Mutational analysis of a nanobody directed at an Escherichia coli DUF4754 family protein

The starting design was a 113-residue nanobody (VHH), modelled against a helical surface of a DUF4754 family protein from Escherichia coli. All structures and binding effects described here were computed, and only experiment could confirm them.

Target sequence: MTRNYKEIVNQIIKAYSHRIAKLPEFIRIMETHSLMQGLNGLALAALAANDIDATIEINNLLLDIEKGGNIEPYNLEAA

Starting nanobody sequence: QVQLQESGGGLVQAGGSLRLSCAASGNTYALKNAGWYRQAPGKEREFVAAIFRFGQTAYADSVKGRFTISRDNAKNTVYLQMNSLKPEDTAVYYCASFGYDYWGQGTQVTVSS

Co-folded model of the target and the binder:
């Protein structure tokens, strides 16, 4: 997946992190659904652009979130 | 632990059809993001088709309109319907689980002219 996709993913995660920073834990599930909708939109855009590698990677991120995995931005500075 | 088992390969004449199957055992998430790759002798493995968790599909340009990927969640199985086969489709076809980096052992497809 290209750096441009990773930057967009990180902006979506950053917006999510800001929204949940002051929320009680039991309300955060609604924001997780909103995060997944944003990432799914990006995956569909990657598919429409015929970027198979990006489509796979974003769909794997969505699967990790569905399974309860940690939601962490890509580290683009150490690359 | 979990394995992917391909079946349905074989020898077919050009213009013919085959249906490949890929069954996963034990893990209901294994085939939510899944697909098929192929490798002919002396060539790099190439992408053929993918199916994703919400049912979206993607195909390599060389197979669009001829191949169809599908999934049966109840059977934990992914299929590749291959129509209008050409000799250049001859390869070992591999099933892949993208989220778990599992691969099958491969099934040979040979298309004679």
């Amino acid at each position: 997946m290209t750096r441009n996709y990773k930057e967009i993913v990180n902006q979506i995660i950053k917006a999510y992190s800001h929204r949940i920073a002051k929320l009680p834990e039991f309300i955060r599930i609604m924001e997780t659904h909103s995060l997944m909708q944003g990432l799914n939109g990006l995956a569909l855009a990657a598919l429409a652009a015929n970027d198979i590698d990006a489509t796979i990677e974003i769909n794997n991120l969505l699967l990790d979130i569905e399974k309860g995995g940690n939601i962490e931005p890509y580290n683009l500075e150490a690359a | 632990q979990v394995q992917l088992q391909e079946s349905g390969g074989g020898l077919v004449q050009a213009g013919g059809s085959l249906r490949l199957s890929c069954a996963a055992s034990g893990n209901t998430y294994a085939l939510k993001n899944a697909g098929w790759y192929r490798q002919a002798p002396g060539k790099e493995r190439e992408f053929v088709a993918a199916i994703f968790r919400f049912g979206q599909t993607a195909y390599a340009d060389s197979v669009k309109g001829r191949f169809t990927i599908s999934r049966d969640n109840a059977k934990n199985t992914v299929y590749l319907q291959m129509n209008s086969l050409k000799p250049e489709d001859t390869a070992v076809y591999y099933c892949a689980s993208f989220g778990y980096d599992y691969w099958g052992q491969g099934t040979q497809v040979t298309v004679s002219s």

Residues are numbered sequentially along each chain, not by an antibody scheme. In CDR1, Tyr29 and Lys32 lay against target Leu63, Lys32 formed a salt bridge with target Glu66, and Asn33 hydrogen-bonded to target Asn60 and the backbone of Asn59. Framework Phe47 touched target Ile52. In CDR2, Phe52, Phe54 and Gln56 rested on the target, while Arg53 also paired with Glu66. CDR3 reached target Ile56, Asn60 and Lys67. Each design was compared with the best so far, termed the reference.

1. Against the reference, mutating phenylalanine 98 to leucine in CDR3 was predicted to leave binding about unchanged. Leucine still packed against target Ile56, although the backbone hydrogen bonds from binder positions 98 and 99 to target Asn60 disappeared. Binder Tyr100 gained contacts with target Leu63 and Asp64, which may have compensated.

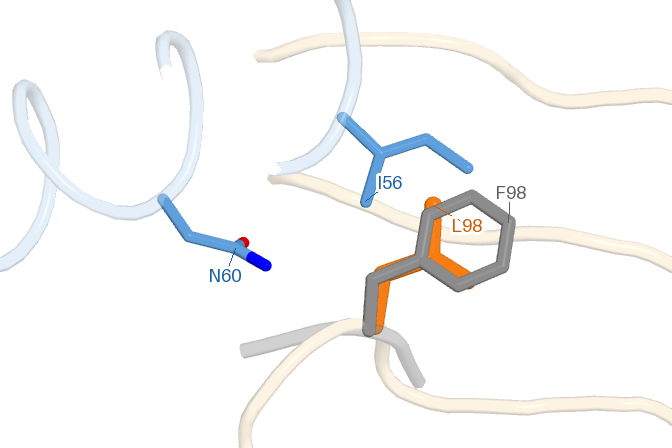
Phenylalanine 98 to leucine beside target Ile56 and Asn60, with the old side chain gray, the new one orange and target residues blue. In every panel, a dashed line is a polar contact in that particular model; the text counts only contacts that most of the models share.

2. In the model, phenylalanine 98 to methionine probably did not alter affinity. Like leucine, methionine kept the contact with target Ile56 but lost the backbone bond to Asn60. A nonpolar side chain apparently sufficed here, with or without a ring.

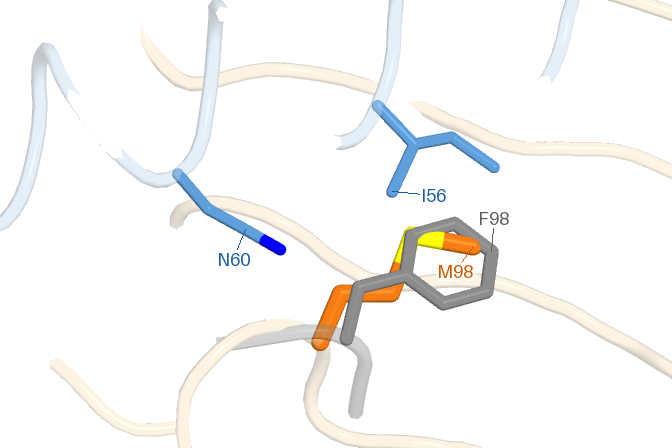
Phenylalanine 98 to methionine, with target Ile56 and Asn60.

3. Once threonine 57 in CDR2 was mutated to lysine, computed binding was neither tighter nor weaker. Both residues only grazed target Leu47, and the added charge found no partner.

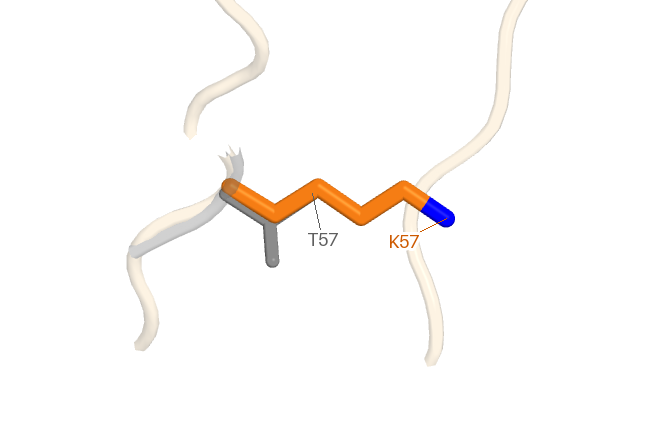
Threonine 57 to lysine, with no target residue near enough to draw.

4. Glycine 99 to histidine, in CDR3, was judged neutral for predicted binding. Histidine kept the backbone bond to target Asn60, added another hydrogen bond to it, and packed against Asn59 and Leu63. However, the nanobody shifted, bringing its Phe52 onto target Ala43, Leu44 and Leu47 while its Asn33 lost its hydrogen bonds. Gains and losses may have cancelled.

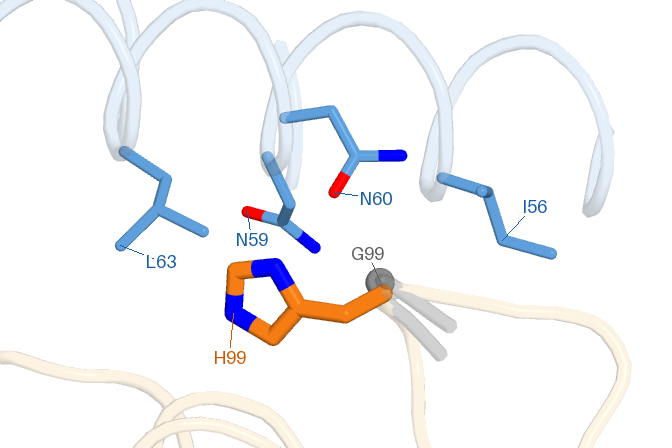
Glycine 99 to histidine near target Ile56, Asn59, Asn60 and Leu63, with the old binder superimposed on the new pose.

5. Glutamine 56 to asparagine, in CDR2, had no appreciable computed effect. Glutamine had packed against target Leu44, whereas the shorter amide merely brushed Leu44 and Leu47, suggesting that this contact contributed little.

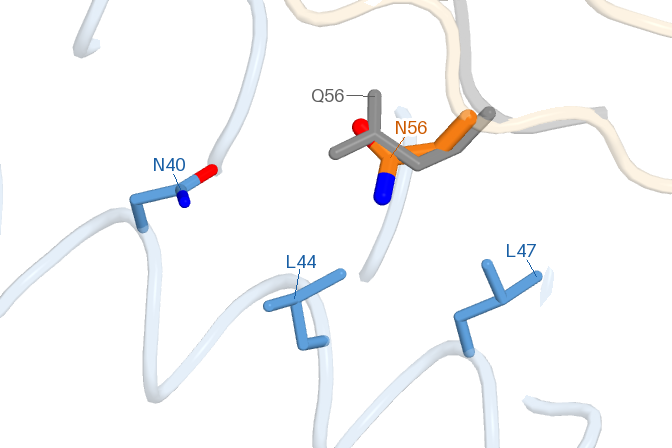
Glutamine 56 to asparagine, with target Asn40, Leu44 and Leu47.

6. Phenylalanine 52 to tyrosine, in CDR2, was predicted to make a poorer binder than the reference. Phenylalanine had packed against target Thr55, Ile56 and Asn59, but the mutant could not be placed with confidence. The added hydroxyl may have been hard to accommodate on a close-fitting, partly nonpolar surface.

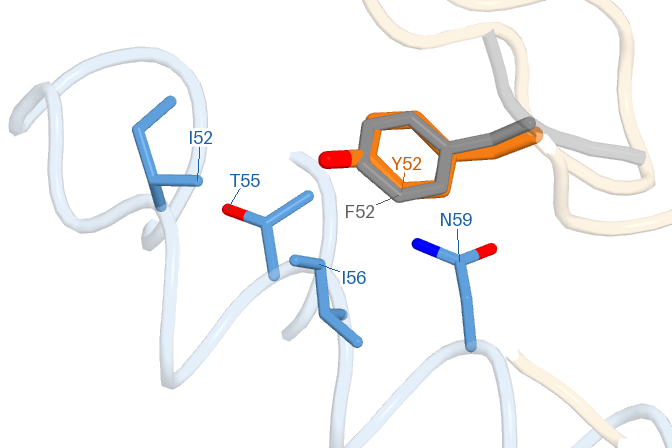
Phenylalanine 52 to tyrosine, with target Ile52, Thr55, Ile56 and Asn59.

7. According to the model, glycine 99 to threonine probably left affinity where it was. Threonine retained the backbone bond to target Asn60 and added no packing of its own. As with histidine, the pose moved, exchanging the hydrogen bonds of binder Asn33 for contacts around target Ala43, Leu44 and Leu47.

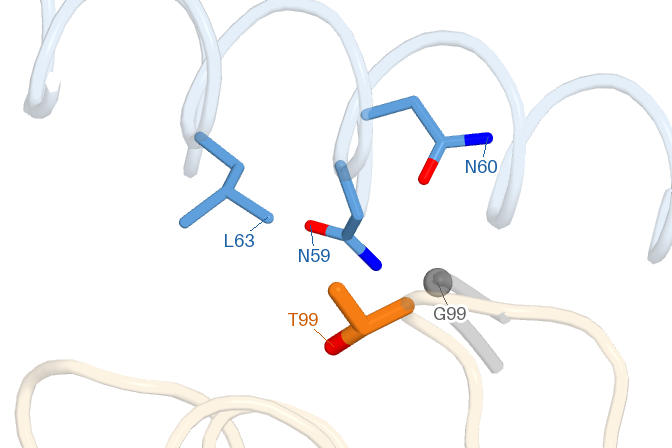
Glycine 99 to threonine near target Asn59, Asn60 and Leu63, with the old binder superimposed on the new pose.

8. With glycine 99 mutated to phenylalanine, the nanobody became a tighter binder in the prediction. Where glycine had offered only a backbone bond, the ring lay against target Asn60, Leu63, Asp64 and Lys67. It probably helped by covering the leucine and the nonpolar stems of its neighbors without the shift seen with histidine and threonine. This design became the reference.

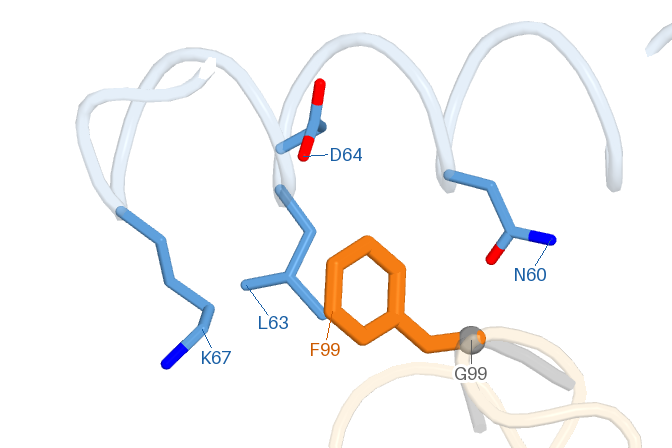
Glycine 99 to phenylalanine, with target Asn60, Leu63, Asp64 and Lys67.

9. Threonine 57 to isoleucine was computed to be strongly destabilizing for binding. No reliable pose emerged, and threonine's marginal contact with target Leu47 did not explain so large a loss.

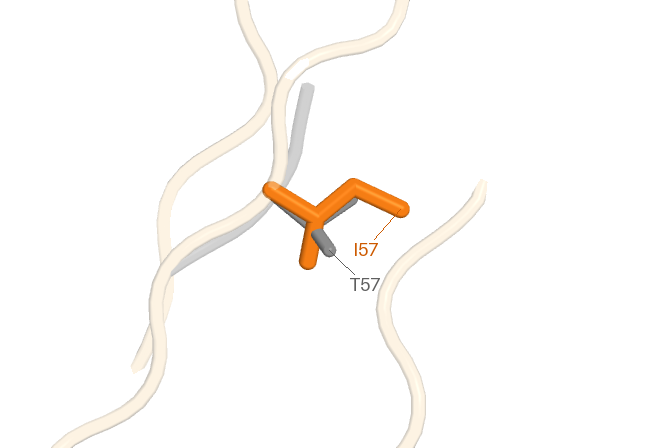
Threonine 57 to isoleucine, superimposed on the earlier pose, with no target residue near enough to draw.

10. Phenylalanine 52 to histidine was highly unfavorable in the prediction. As with tyrosine, the arrangement of the complex became uncertain. Both replacements brought polar atoms to the ring, suggesting that the patch around target Thr55, Ile56 and Asn59 preferred a purely hydrocarbon partner.

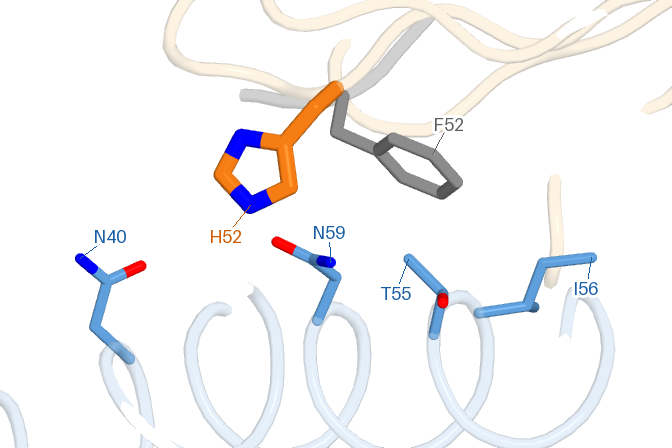
Phenylalanine 52 to histidine, superimposed on the earlier pose, with target Asn40, Thr55, Ile56 and Asn59.

11. Relative to the reference, phenylalanine 99 to asparagine was expected to give a poorer binder. The ring's packing against target Asn60, Leu63, Asp64 and Lys67 vanished, leaving a backbone bond to Asn60. The pose shifted and binder Asn33 again lost its hydrogen bonds, supporting the inference that a large nonpolar ring suited this site.

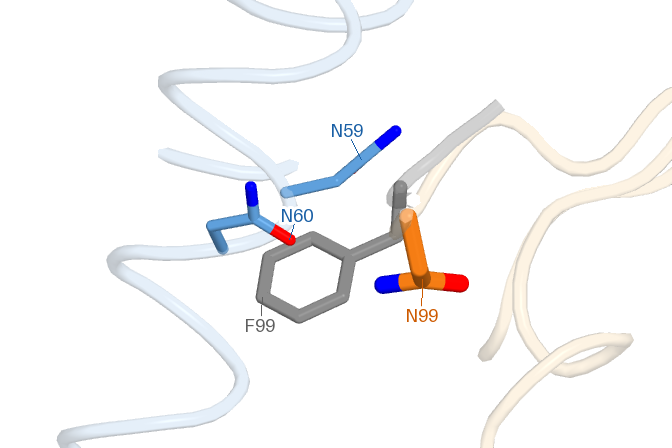
Phenylalanine 99 to asparagine near target Asn59 and Asn60, with the old binder superimposed on the new pose.

12. In the model, asparagine 33 to aspartate in CDR1 probably lowered affinity sharply. Asparagine had hydrogen-bonded to target Asn60 and the backbone of Asn59, whereas the mutant had no dependable pose. Aspartate has nearly the same shape, but its side chain cannot donate a hydrogen bond and would bring a charge into the interface.

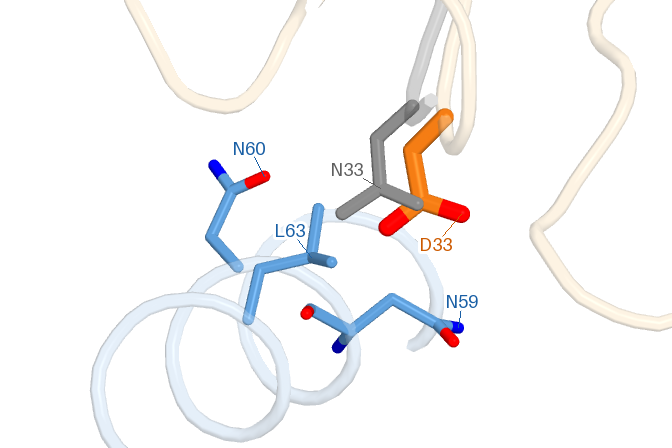
Asparagine 33 to aspartate, with target Asn59, Asn60 and Leu63.

13. When asparagine 33 was mutated to leucine, predicted binding became much weaker. Again the nanobody could not be placed reliably. Leucine is of similar size but offers no side-chain hydrogen bonds to the target, so both results pointed to a preference for a neutral amide.

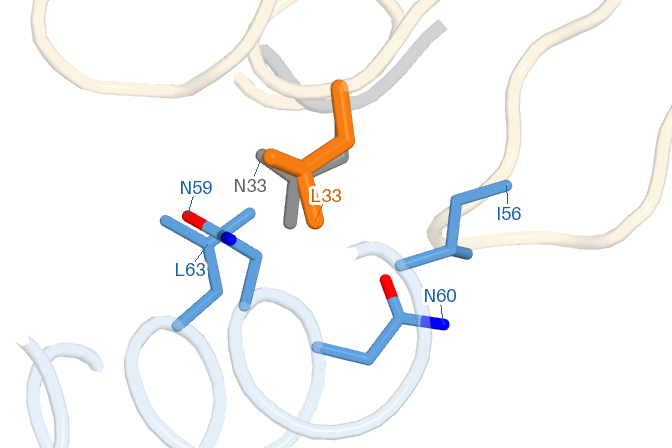
Asparagine 33 to leucine, with target Ile56, Asn59, Asn60 and Leu63.

14. Arginine 53 to isoleucine, in CDR2, was predicted to stabilize binding. Arginine had touched target Leu63 and formed a salt bridge with Glu66. Isoleucine gave up that bridge but packed against target Asn59, Leu62 and Leu63, with a backbone hydrogen bond to Asn59. Binder Asn33 switched its bond from the backbone of target Asn59 to that of Ile56, and binder Phe52 reached target Leu47. Covering the leucines plausibly outweighed the charge pair. This design, which retained Phe99, became the reference.

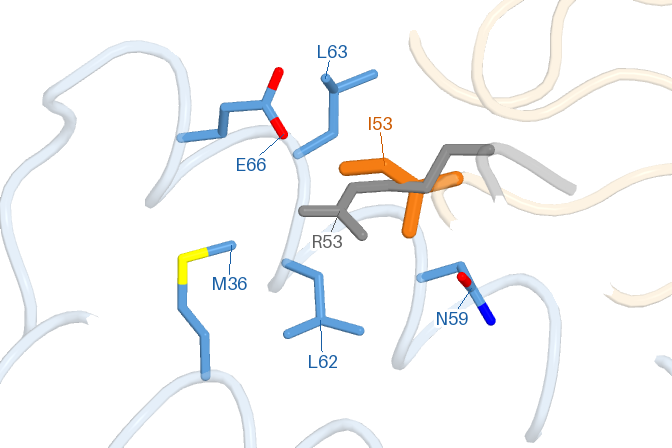
Arginine 53 to isoleucine, with target Met36, Asn59, Leu62, Leu63 and Glu66.

15. Threonine 57 to arginine had essentially no modelled effect. Like threonine and lysine, arginine only skimmed target Leu47, consistent with room for a long, charged side chain at the edge of the interface.

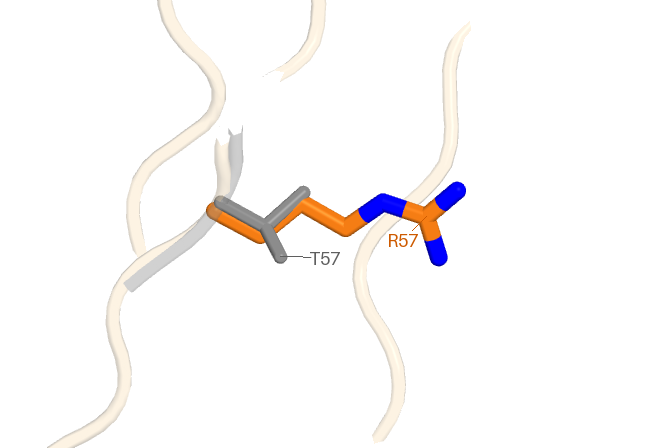
Threonine 57 to arginine, with no target residue near enough to draw.

16. Phenylalanine 54 to glycine, in CDR2, was predicted to leave a far poorer binder than the reference. The ring had rested on target Asn40, while glycine made no lasting contact. Lost packing may have contributed, as may greater flexibility in the loop carrying binder Phe52 and Ile53.

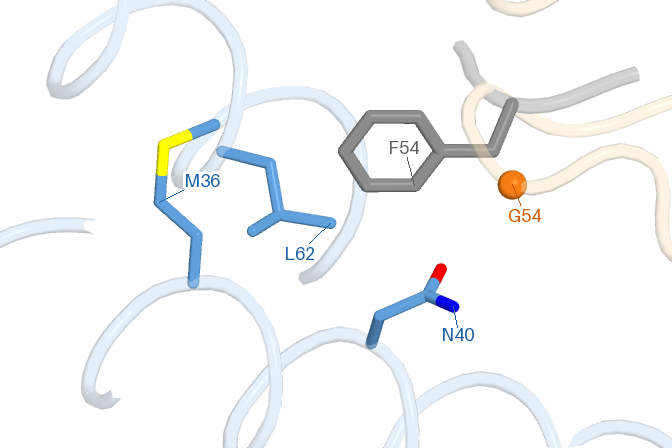
Phenylalanine 54 to glycine, with target Met36, Asn40 and Leu62.

17. By the model's estimate, isoleucine 53 to leucine probably did not change affinity. Leucine no longer packed against target Asn59, but kept the backbone bond to it and the contacts with Leu62 and Leu63. Aliphatic character seemed to matter more than branching pattern.

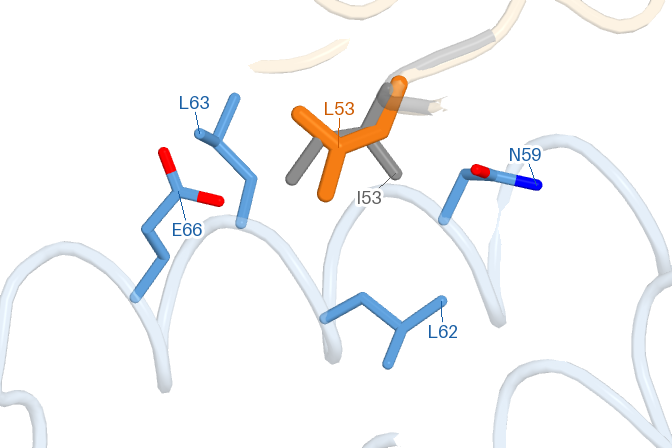
Isoleucine 53 to leucine, with target Asn59, Leu62, Leu63 and Glu66.

The best design overall was design 14, carrying glycine 99 to phenylalanine and arginine 53 to isoleucine. It was predicted to bind far better than the starting nanobody, although its modelled interface was only moderately certain.

Final nanobody sequence: QVQLQESGGGLVQAGGSLRLSCAASGNTYALKNAGWYRQAPGKEREFVAAIFIFGQTAYADSVKGRFTISRDNAKNTVYLQMNSLKPEDTAVYYCASFFYDYWGQGTQVTVSS

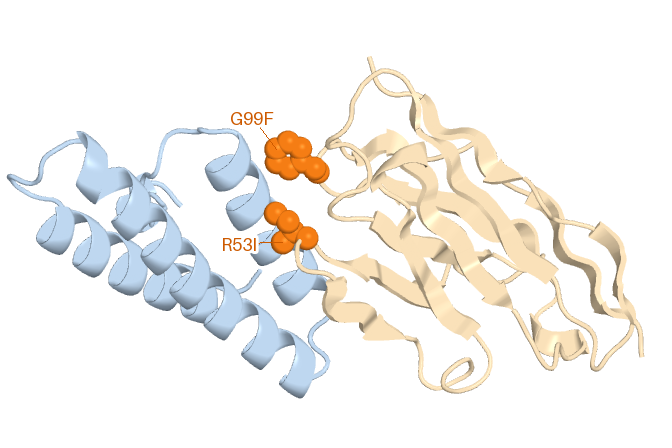
The final complex, with the target pale blue, the binder pale orange and the side chains that differ from the start shown as orange spheres.

Taken together, the predictions favored nonpolar packing along the target's helical surface around a hydrogen-bonding asparagine. They preferred phenylalanine at binder position 99, over target Asn60, Leu63, Asp64 and Lys67, and isoleucine or leucine at 53, against target Leu62 and Leu63. They also favored keeping binder Phe52 on target Thr55, Ile56 and Asn59, binder Phe54 on target Asn40, and the amide of binder Asn33 bonded to target Asn60 and nearby backbone. Position 98 accepted each nonpolar residue tried against target Ile56, position 56 tolerated a shorter amide, and position 57 tolerated lysine or arginine. The predictions argued against polar rings at 52, aspartate or leucine at 33, glycine at 54 and isoleucine at 57, while polar residues at 99 shifted the pose and offered no advantage.